Student: The binder covers a patch of strands and neighbouring loops on Immunity protein 51, from Pseudomonadota.

The target sequence is: MAISLFCYSSHAAEDVEGILDLLSVRHREFFAGKFLLSSVDDLEGAATCSDSISLEIALEHGMRASCFFLIYLNDKSAAGLLPKVETIIKNALGDSNVLILFNNEERR

The starting design, a 92-residue minibinder, is: HSISLEEFRKIAEEAIERTARRIPPEDRERFRADALEKMEELLRKNRESGEIDLEEDLREFAEYLKARNPPAYAFIFYHEVMFVYKKRKAQQ

Co-folded model of the target and the binder:
Amino acid sequence: MAISLFCYSSHAAEDVEGILDLLSVRHREFFAGKFLLSSVDDLEGAATCSDSISLEIALEHGMRASCFFLIYLNDKSAAGLLPKVETIIKNALGDSNVLILFNNEERR
Amino acid sequence: HSISLEEFRKIAEEAIERTARRIPPEDRERFRADALEKMEELLRKNRESGEIDLEEDLREFAEYLKARNPPAYAFIFYHEVMFVYKKRKAQQ
Repeated sequence: MAISLFCYSSHAAEDVEGILDLLSVRHREFFAGKFLLSSVDDLEGAATCSDSISLEIALEHGMRASCFFLIYLNDKSAAGLLPKVETIIKNALGDSNVLILFNNEERR
Repeated sequence: HSISLEEFRKIAEEAIERTARRIPPEDRERFRADALEKMEELLRKNRESGEIDLEEDLREFAEYLKARNPPAYAFIFYHEVMFVYKKRKAQQ
């Protein structure tokens, strides 16, 4: 079963991409082989059905998102480290500027 | 959602490289080889229709990769395919 964190942000996609690049360098050994980061998907100005669904999900949780990205758990033994990943992301982006959703189960 | 074979090749080649850069270095060459092999297979399979179905064919692609790689690589690849597709569509 794949485990991922859906991370929505009110910051612009360009800014989030830059922050994640810095985090990847700073926390290289912690992430290496355990957590994989996707590209940052820009939700502003995009008109795809997928973008609309993403925006609606974020709004249901109280955020008008500008972008999102995914963090995949690559090494299942590192699942216990997910709260630390969440803390790192929240500290870097600001608690009020990021929404993190656990999204990895078909029955949900 | 269907796209032409030529468009699929461009998207897949970029997504393969974007994914390879995001996975551990020791796995990159094998991932590239697996992904390129499957890309060519899908192009051959759909030669007569001239189209790739981004839902069915991409799911088949992801399942092929999951069988040969850690599952996260297939999920990242799926995301990067859609990311590249969206980027290219916006540039039209």

How do they meet?

Tutor: Mostly through the binder's fourth helix. Its A72, Y73, F75 and I76 lie against a patch that includes target A2, L36, Y72 and N74. Binder H79, E80 and F83 gather around target S38 and S39, joined by R18 and R22 from the first helix, while binder K86 forms salt bridges with target D41 and D51. Every structure and binding effect here is computed rather than measured. Each variant is compared with the parent sequence, meaning the best design so far.

Student: Do R to N at position 22 and K to R at position 89 make the association less stable?

Tutor: Yes, it is predicted to be far less stable. Binder R22 hydrogen-bonds to target S39 and the backbone of L37, while binder K89 has no steady contact. The variant cannot be placed reliably on the target. Asparagine may be too short to replace arginine, though the two substitutions are not separated.

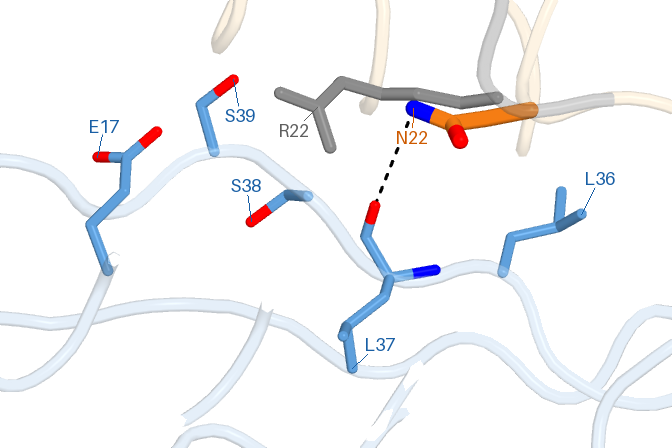
R to N at position 22, with the old side chain gray, the new one orange, and target L37, S38 and S39 blue. In every panel, a dashed line is a polar contact in that particular model; the text goes by what most predictions agree on, which may be fewer bonds.

Student: Do H to Y at position 79 and E to L at position 80 weaken binding?

Tutor: Yes, predicted binding weakens greatly, and no convincing complex emerges. Binder H79 packs against target F68 and L70 and hydrogen-bonds to S38 and the S39 backbone. Binder E80 bonds to both the backbone and side chain of target S39. Leucine's side chain cannot make those bonds, and tyrosine may crowd the histidine's site, so either could be responsible.

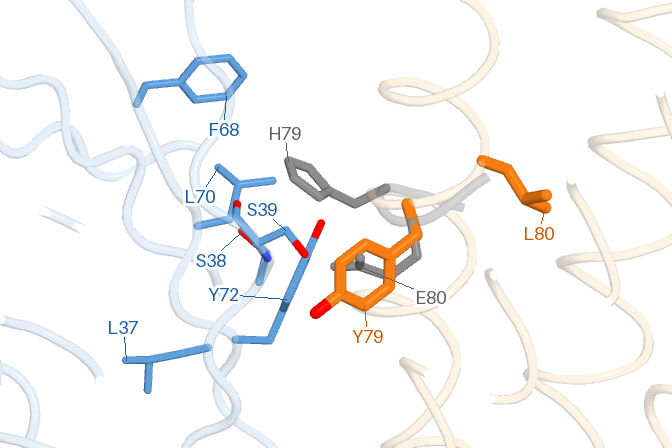
H to Y at position 79 and E to L at position 80, overlaid on the parent's pose beside target S38, S39, F68 and L70.

Student: Might the variant with F to V at position 83 be expected to bind more poorly?

Tutor: No, it is expected to bind far better, and it becomes the parent sequence. The phenylalanine rests against target S39, whereas valine meets target D41. Binder R22 also gains a salt bridge with target E17, and binder E80 now packs against target S39. The smaller side chain plausibly lets its neighbours settle around this loop.

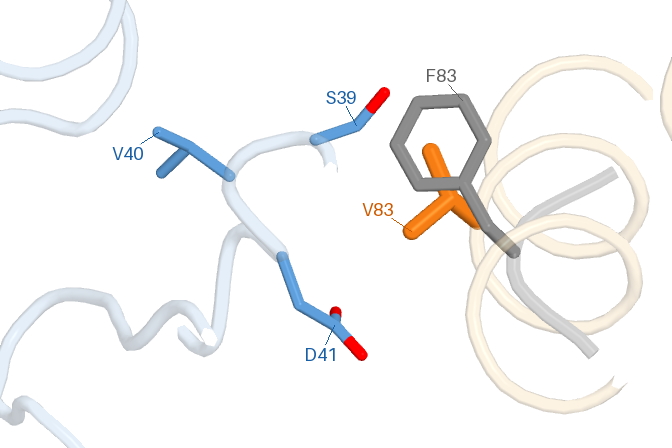
F to V at position 83, beside target S39, V40 and D41.

Student: With P to Q at position 24 and A to I at position 72, does the binder become less sticky?

Tutor: Yes, it is predicted to be much less sticky. Binder position 24, in a loop, only grazes the target either way. Binder A72 now touches target Y72, and isoleucine adds target L36 and N74. Binder V83 and K86 gain packing too, while binder I76 loses target S38. Extra bulk may shift the helix, or losing proline may loosen the loop, but the contacts do not settle it.

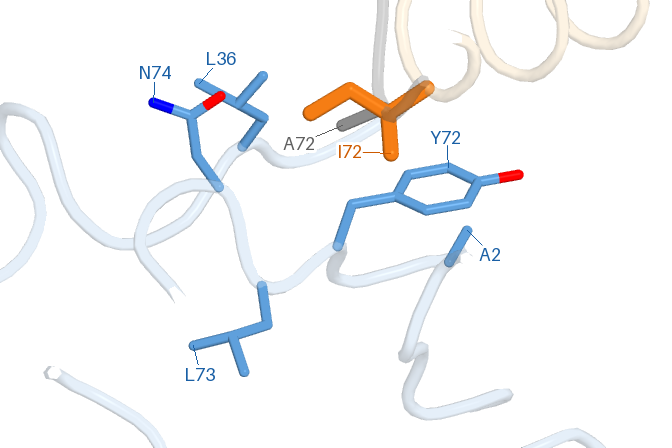
A to I at position 72, beside target L36, Y72 and N74.

Student: Do H to Q at position 79 and E to H at position 80 destabilize the association?

Tutor: Yes, its computed stability falls sharply, leaving no dependable bound arrangement. Both new residues can form hydrogen bonds, so polarity alone seems insufficient. The original pair's fit around target S38 and S39 probably depends on shape or charge too.

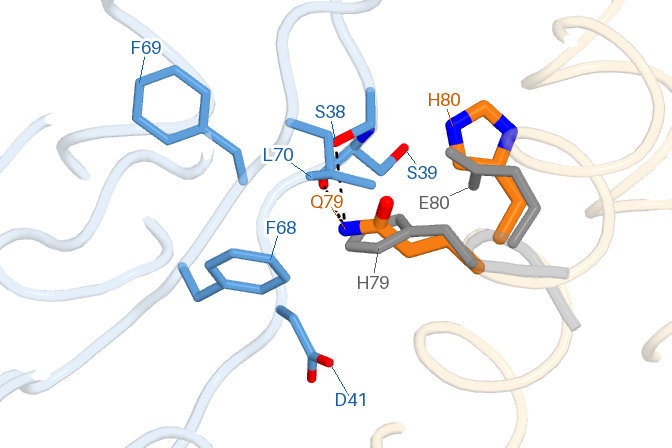
H to Q at position 79 and E to H at position 80, beside target S38, S39, F68 and L70.

Student: Do F to Y at position 75 and E to K at position 80 weaken binding?

Tutor: Yes, modelled binding is far weaker, and the binder's placement becomes uncertain. Tyrosine adds a hydroxyl to a ring that lies against target A2 and Y72. Lysine cannot accept the hydrogen bonds that glutamate takes from target S39, which makes it a suspect, although its effect is not isolated.

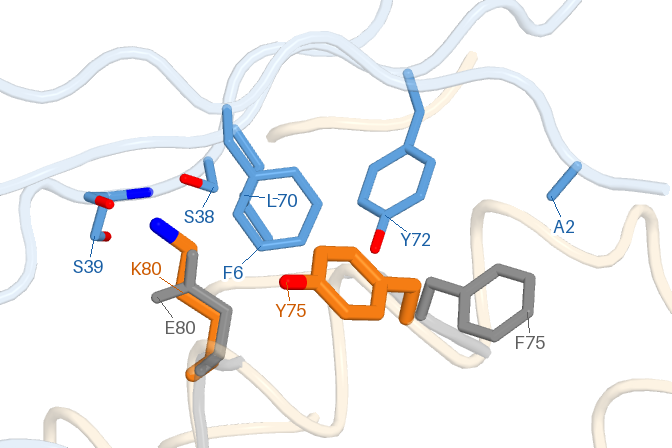
F to Y at position 75 and E to K at position 80, overlaid on the parent's pose beside target A2, S39 and Y72.

Student: Might P to T at position 24 with E to H at position 80 give poorer binding?

Tutor: Yes, much poorer binding is expected. Threonine, like proline, only brushes the target, and histidine keeps glutamate's contacts with target S39. However, binder R22 loses its packing against target S38 and S39 and its hydrogen bond to S39. Either substitution might act indirectly by displacing that arginine.

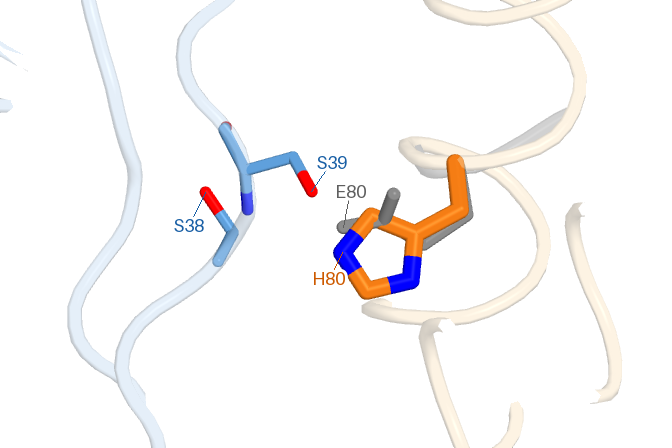
E to H at position 80, beside target S38 and S39.

Student: With K to M at position 66 and I to L at position 76, is the binder less sticky?

Tutor: No, it is predicted to be stickier, and both substitutions enter the parent sequence. Binder position 66, in the third helix, has no lasting target contact either way. Leucine touches target L36, S38 and Y72, just as isoleucine does. Target Y72 loses packing with binder A72 but gains a hydrogen bond to the backbone of binder F75. Leucine's different branching may seat the helix better, though methionine could contribute.

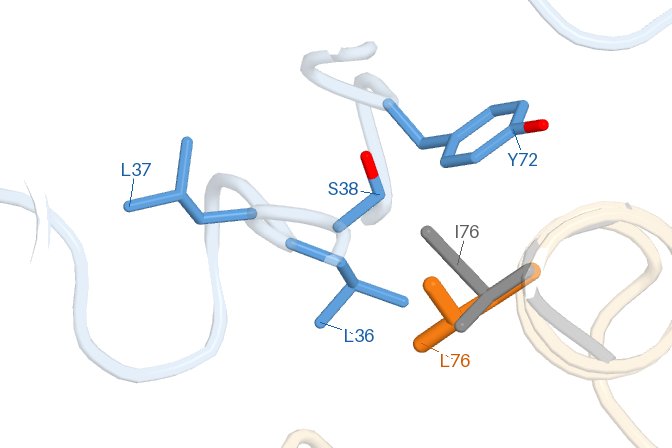
I to L at position 76, beside target L36, S38 and Y72.

Student: Does L to Y at position 76 make the association less stable?

Tutor: Yes, far less stable in the prediction, with no trustworthy docked structure. Leucine nestles among target L36, S38 and Y72, where a large, rigid ring probably lacks room.

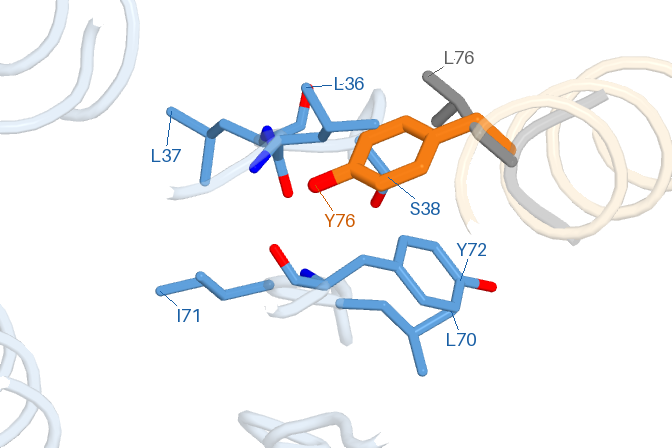
L to Y at position 76, overlaid on the parent's pose beside target L36, S38 and Y72.

Student: Does F to D at position 75 weaken binding?

Tutor: No, it strengthens predicted binding and joins the parent sequence. Aspartate keeps the packing and backbone hydrogen bond with target Y72. Where phenylalanine leans on target A2, aspartate hydrogen-bonds to that residue's backbone and touches target M1. The start of the target chain appears to suit a small hydrogen-bond acceptor.

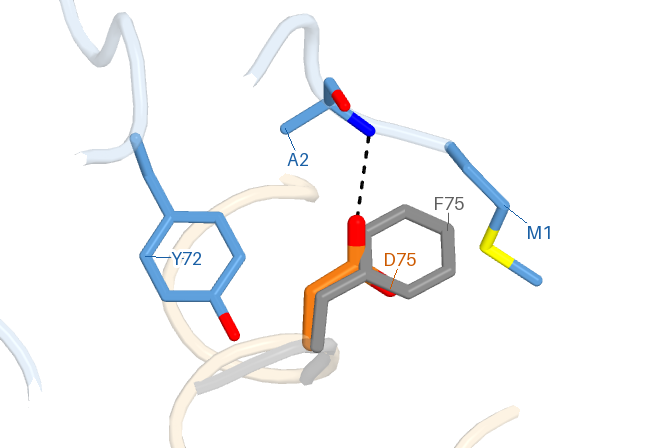
F to D at position 75, beside target M1, A2 and Y72.

Student: Might the variant with E to Y at position 80 bind more poorly?

Tutor: Yes, far poorer binding is expected, and no clear binding mode remains. Here position 80 changes alone, so the loss belongs to it. A bulky ring presumably cannot reproduce the carboxylate's hold on the backbone and hydroxyl of target S39.

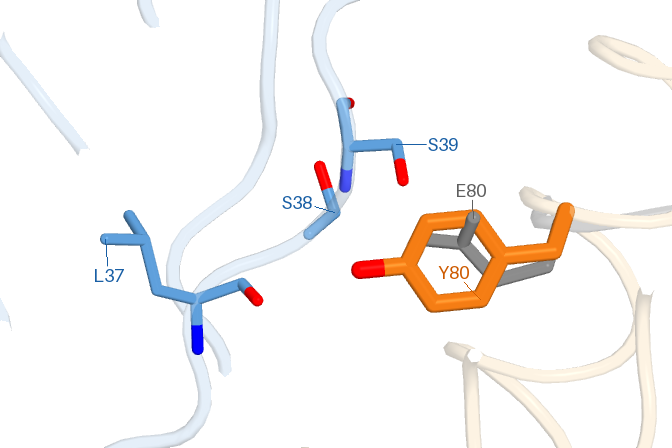
E to Y at position 80, overlaid on the parent's pose beside target L37, S38 and S39.

Student: With Y to F at position 73, does the binder become less sticky?

Tutor: No, it is modelled as about equally sticky, and the parent sequence keeps tyrosine. Both rings rest against target L36 on a strand, suggesting that the hydroxyl adds little.

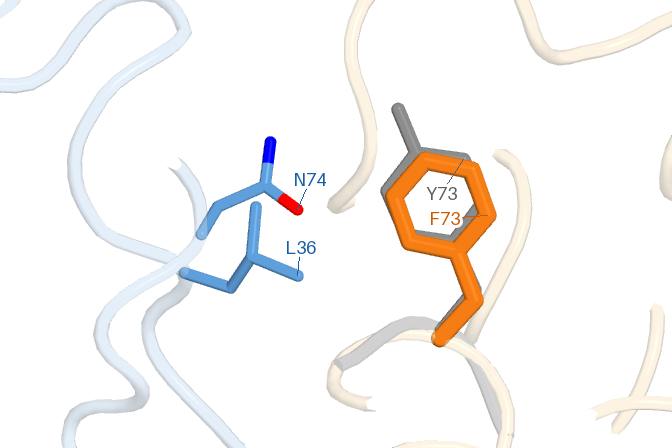
Y to F at position 73, beside target L36 and N74.

Student: Do E to K at position 13 and D to F at position 75 make the association less stable?

Tutor: Yes, computed stability drops. Binder position 13, in the first helix, makes no steady contact before or after. Restoring phenylalanine gives up target M1 and the hydrogen bond to the A2 backbone, and binder K86 loses packing against target D51. This agrees with the single substitution at position 75, though the charge reversal may also matter.

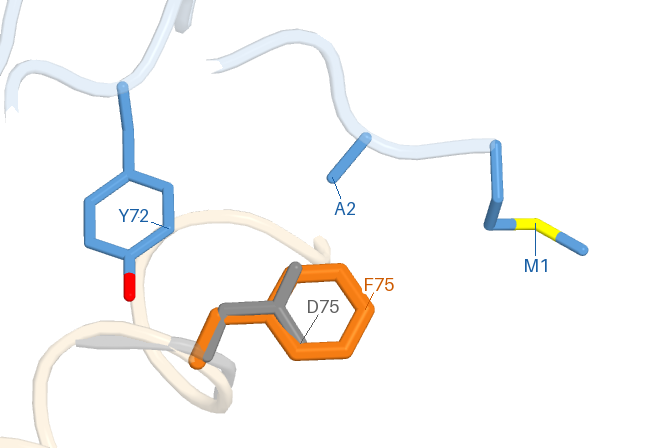
D to F at position 75, beside target M1, A2 and Y72.

Student: Do P to W at position 71 and K to H at position 86 weaken binding?

Tutor: No, predicted binding looks about the same, and neither is carried forward. Binder position 71 only skims the start of the target chain either way. Binder K86 has salt bridges with target D41 and D51, a hydrogen bond to the D42 backbone, and packing against T48 and D51. Histidine makes just a hydrogen bond to target D41. The contacts do not explain the tie, though salt bridges exposed to water often contribute little.

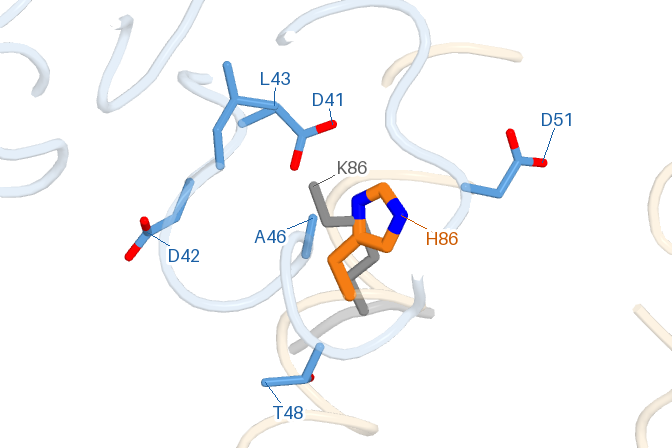
K to H at position 86, beside target D41, D42, T48 and D51.

Student: Might E to D at position 80 be expected to give poorer binding?

Tutor: Yes, poorer binding is expected. Aspartate keeps the charge and a hydrogen bond to target S39, but loses the bond to its backbone and the packing against it. Binder H79 gains packing there, while binder D75 loses target M1. Being one carbon shorter, aspartate probably lacks the necessary reach.

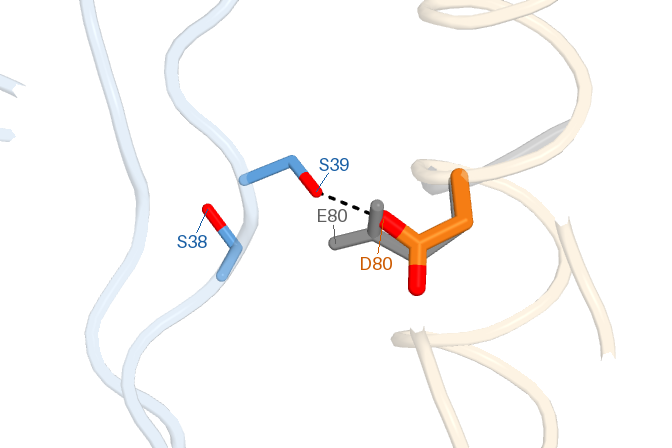
E to D at position 80, beside target S38 and S39.

Student: With L to Q at position 76, is the binder less sticky toward the target?

Tutor: Yes, it is predicted to be less sticky. Glutamine retains target S38 and Y72 but loses L36, and binder K86 no longer packs against target D51. A polar amide is probably a poorer partner for the hydrophobic target L36.

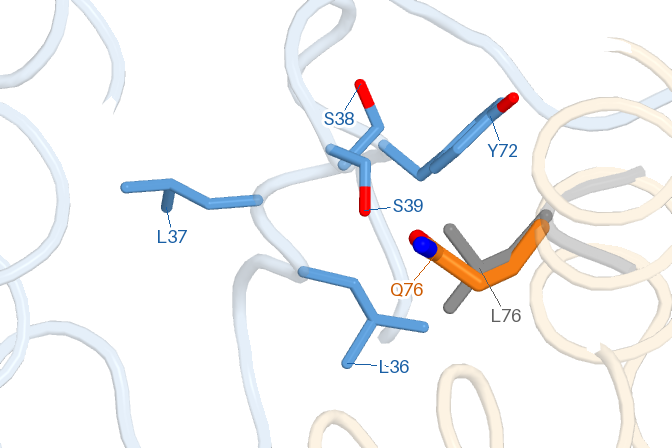
L to Q at position 76, beside target L36, S38 and Y72.

Student: Does P to L at position 70 make the association less stable?

Tutor: No, modelled stability is about the same, so the parent sequence stands. Either residue in this binder loop scarcely reaches target N74. Binder A72 regains contact with target Y72, without evident benefit.

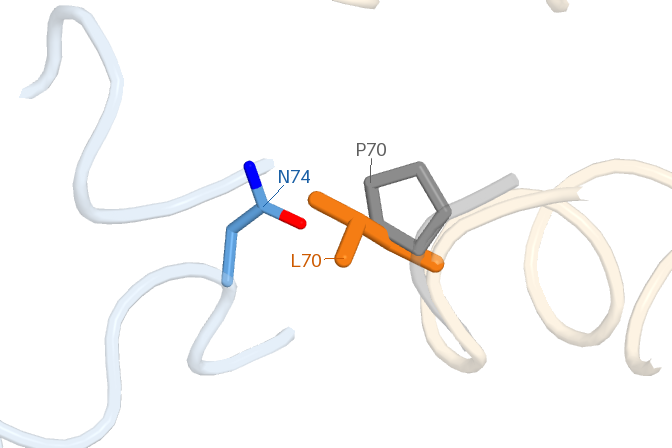
P to L at position 70, beside target N74.

Student: Which design comes out best overall?

Tutor: The one carrying K to M at position 66, F to D at position 75, I to L at position 76 and F to V at position 83. It is predicted to bind far better than the start, with a confidently modelled interface.

Its sequence is: HSISLEEFRKIAEEAIERTARRIPPEDRERFRADALEKMEELLRKNRESGEIDLEEDLREFAEYLMARNPPAYADLFYHEVMVVYKKRKAQQ

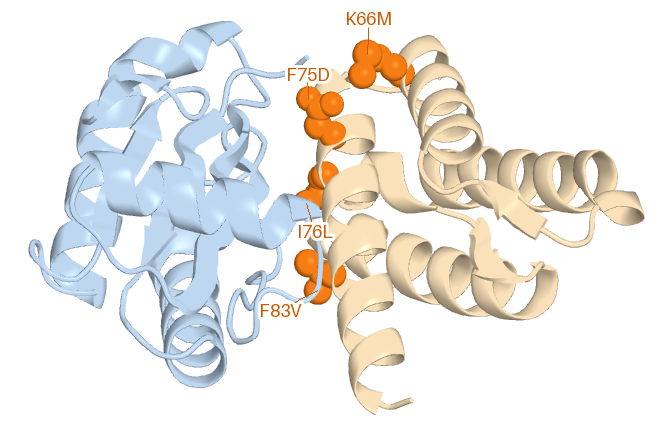
The whole final complex, with the target pale blue, the binder pale orange, and side chains that differ from the start as orange spheres.

Student: What does this target want from a binder?

Tutor: The predictions favor a helix that fits closely around target S38 and S39. Binder position 80 does best with glutamate, which reaches both the backbone and side chain of target S39. Binder R18, R22 and H79 share that hydrogen-bond network, although R18 is never varied and the other two change only in paired substitutions.

Along the helix, the predictions favor aspartate at position 75 for the target A2 backbone, a medium aliphatic residue such as leucine at 76, and the compact valine over phenylalanine at 83. Either tyrosine or phenylalanine serves at 73, and positions 70, 71 and 86 appear to tolerate the replacements tried.

They disfavor tyrosine at 76 or 80, the polar glutamine at 76 and a shortened acid at 80. The paired variants also suggest caution about replacing binder P24 or enlarging binder A72, even when doing so adds contacts.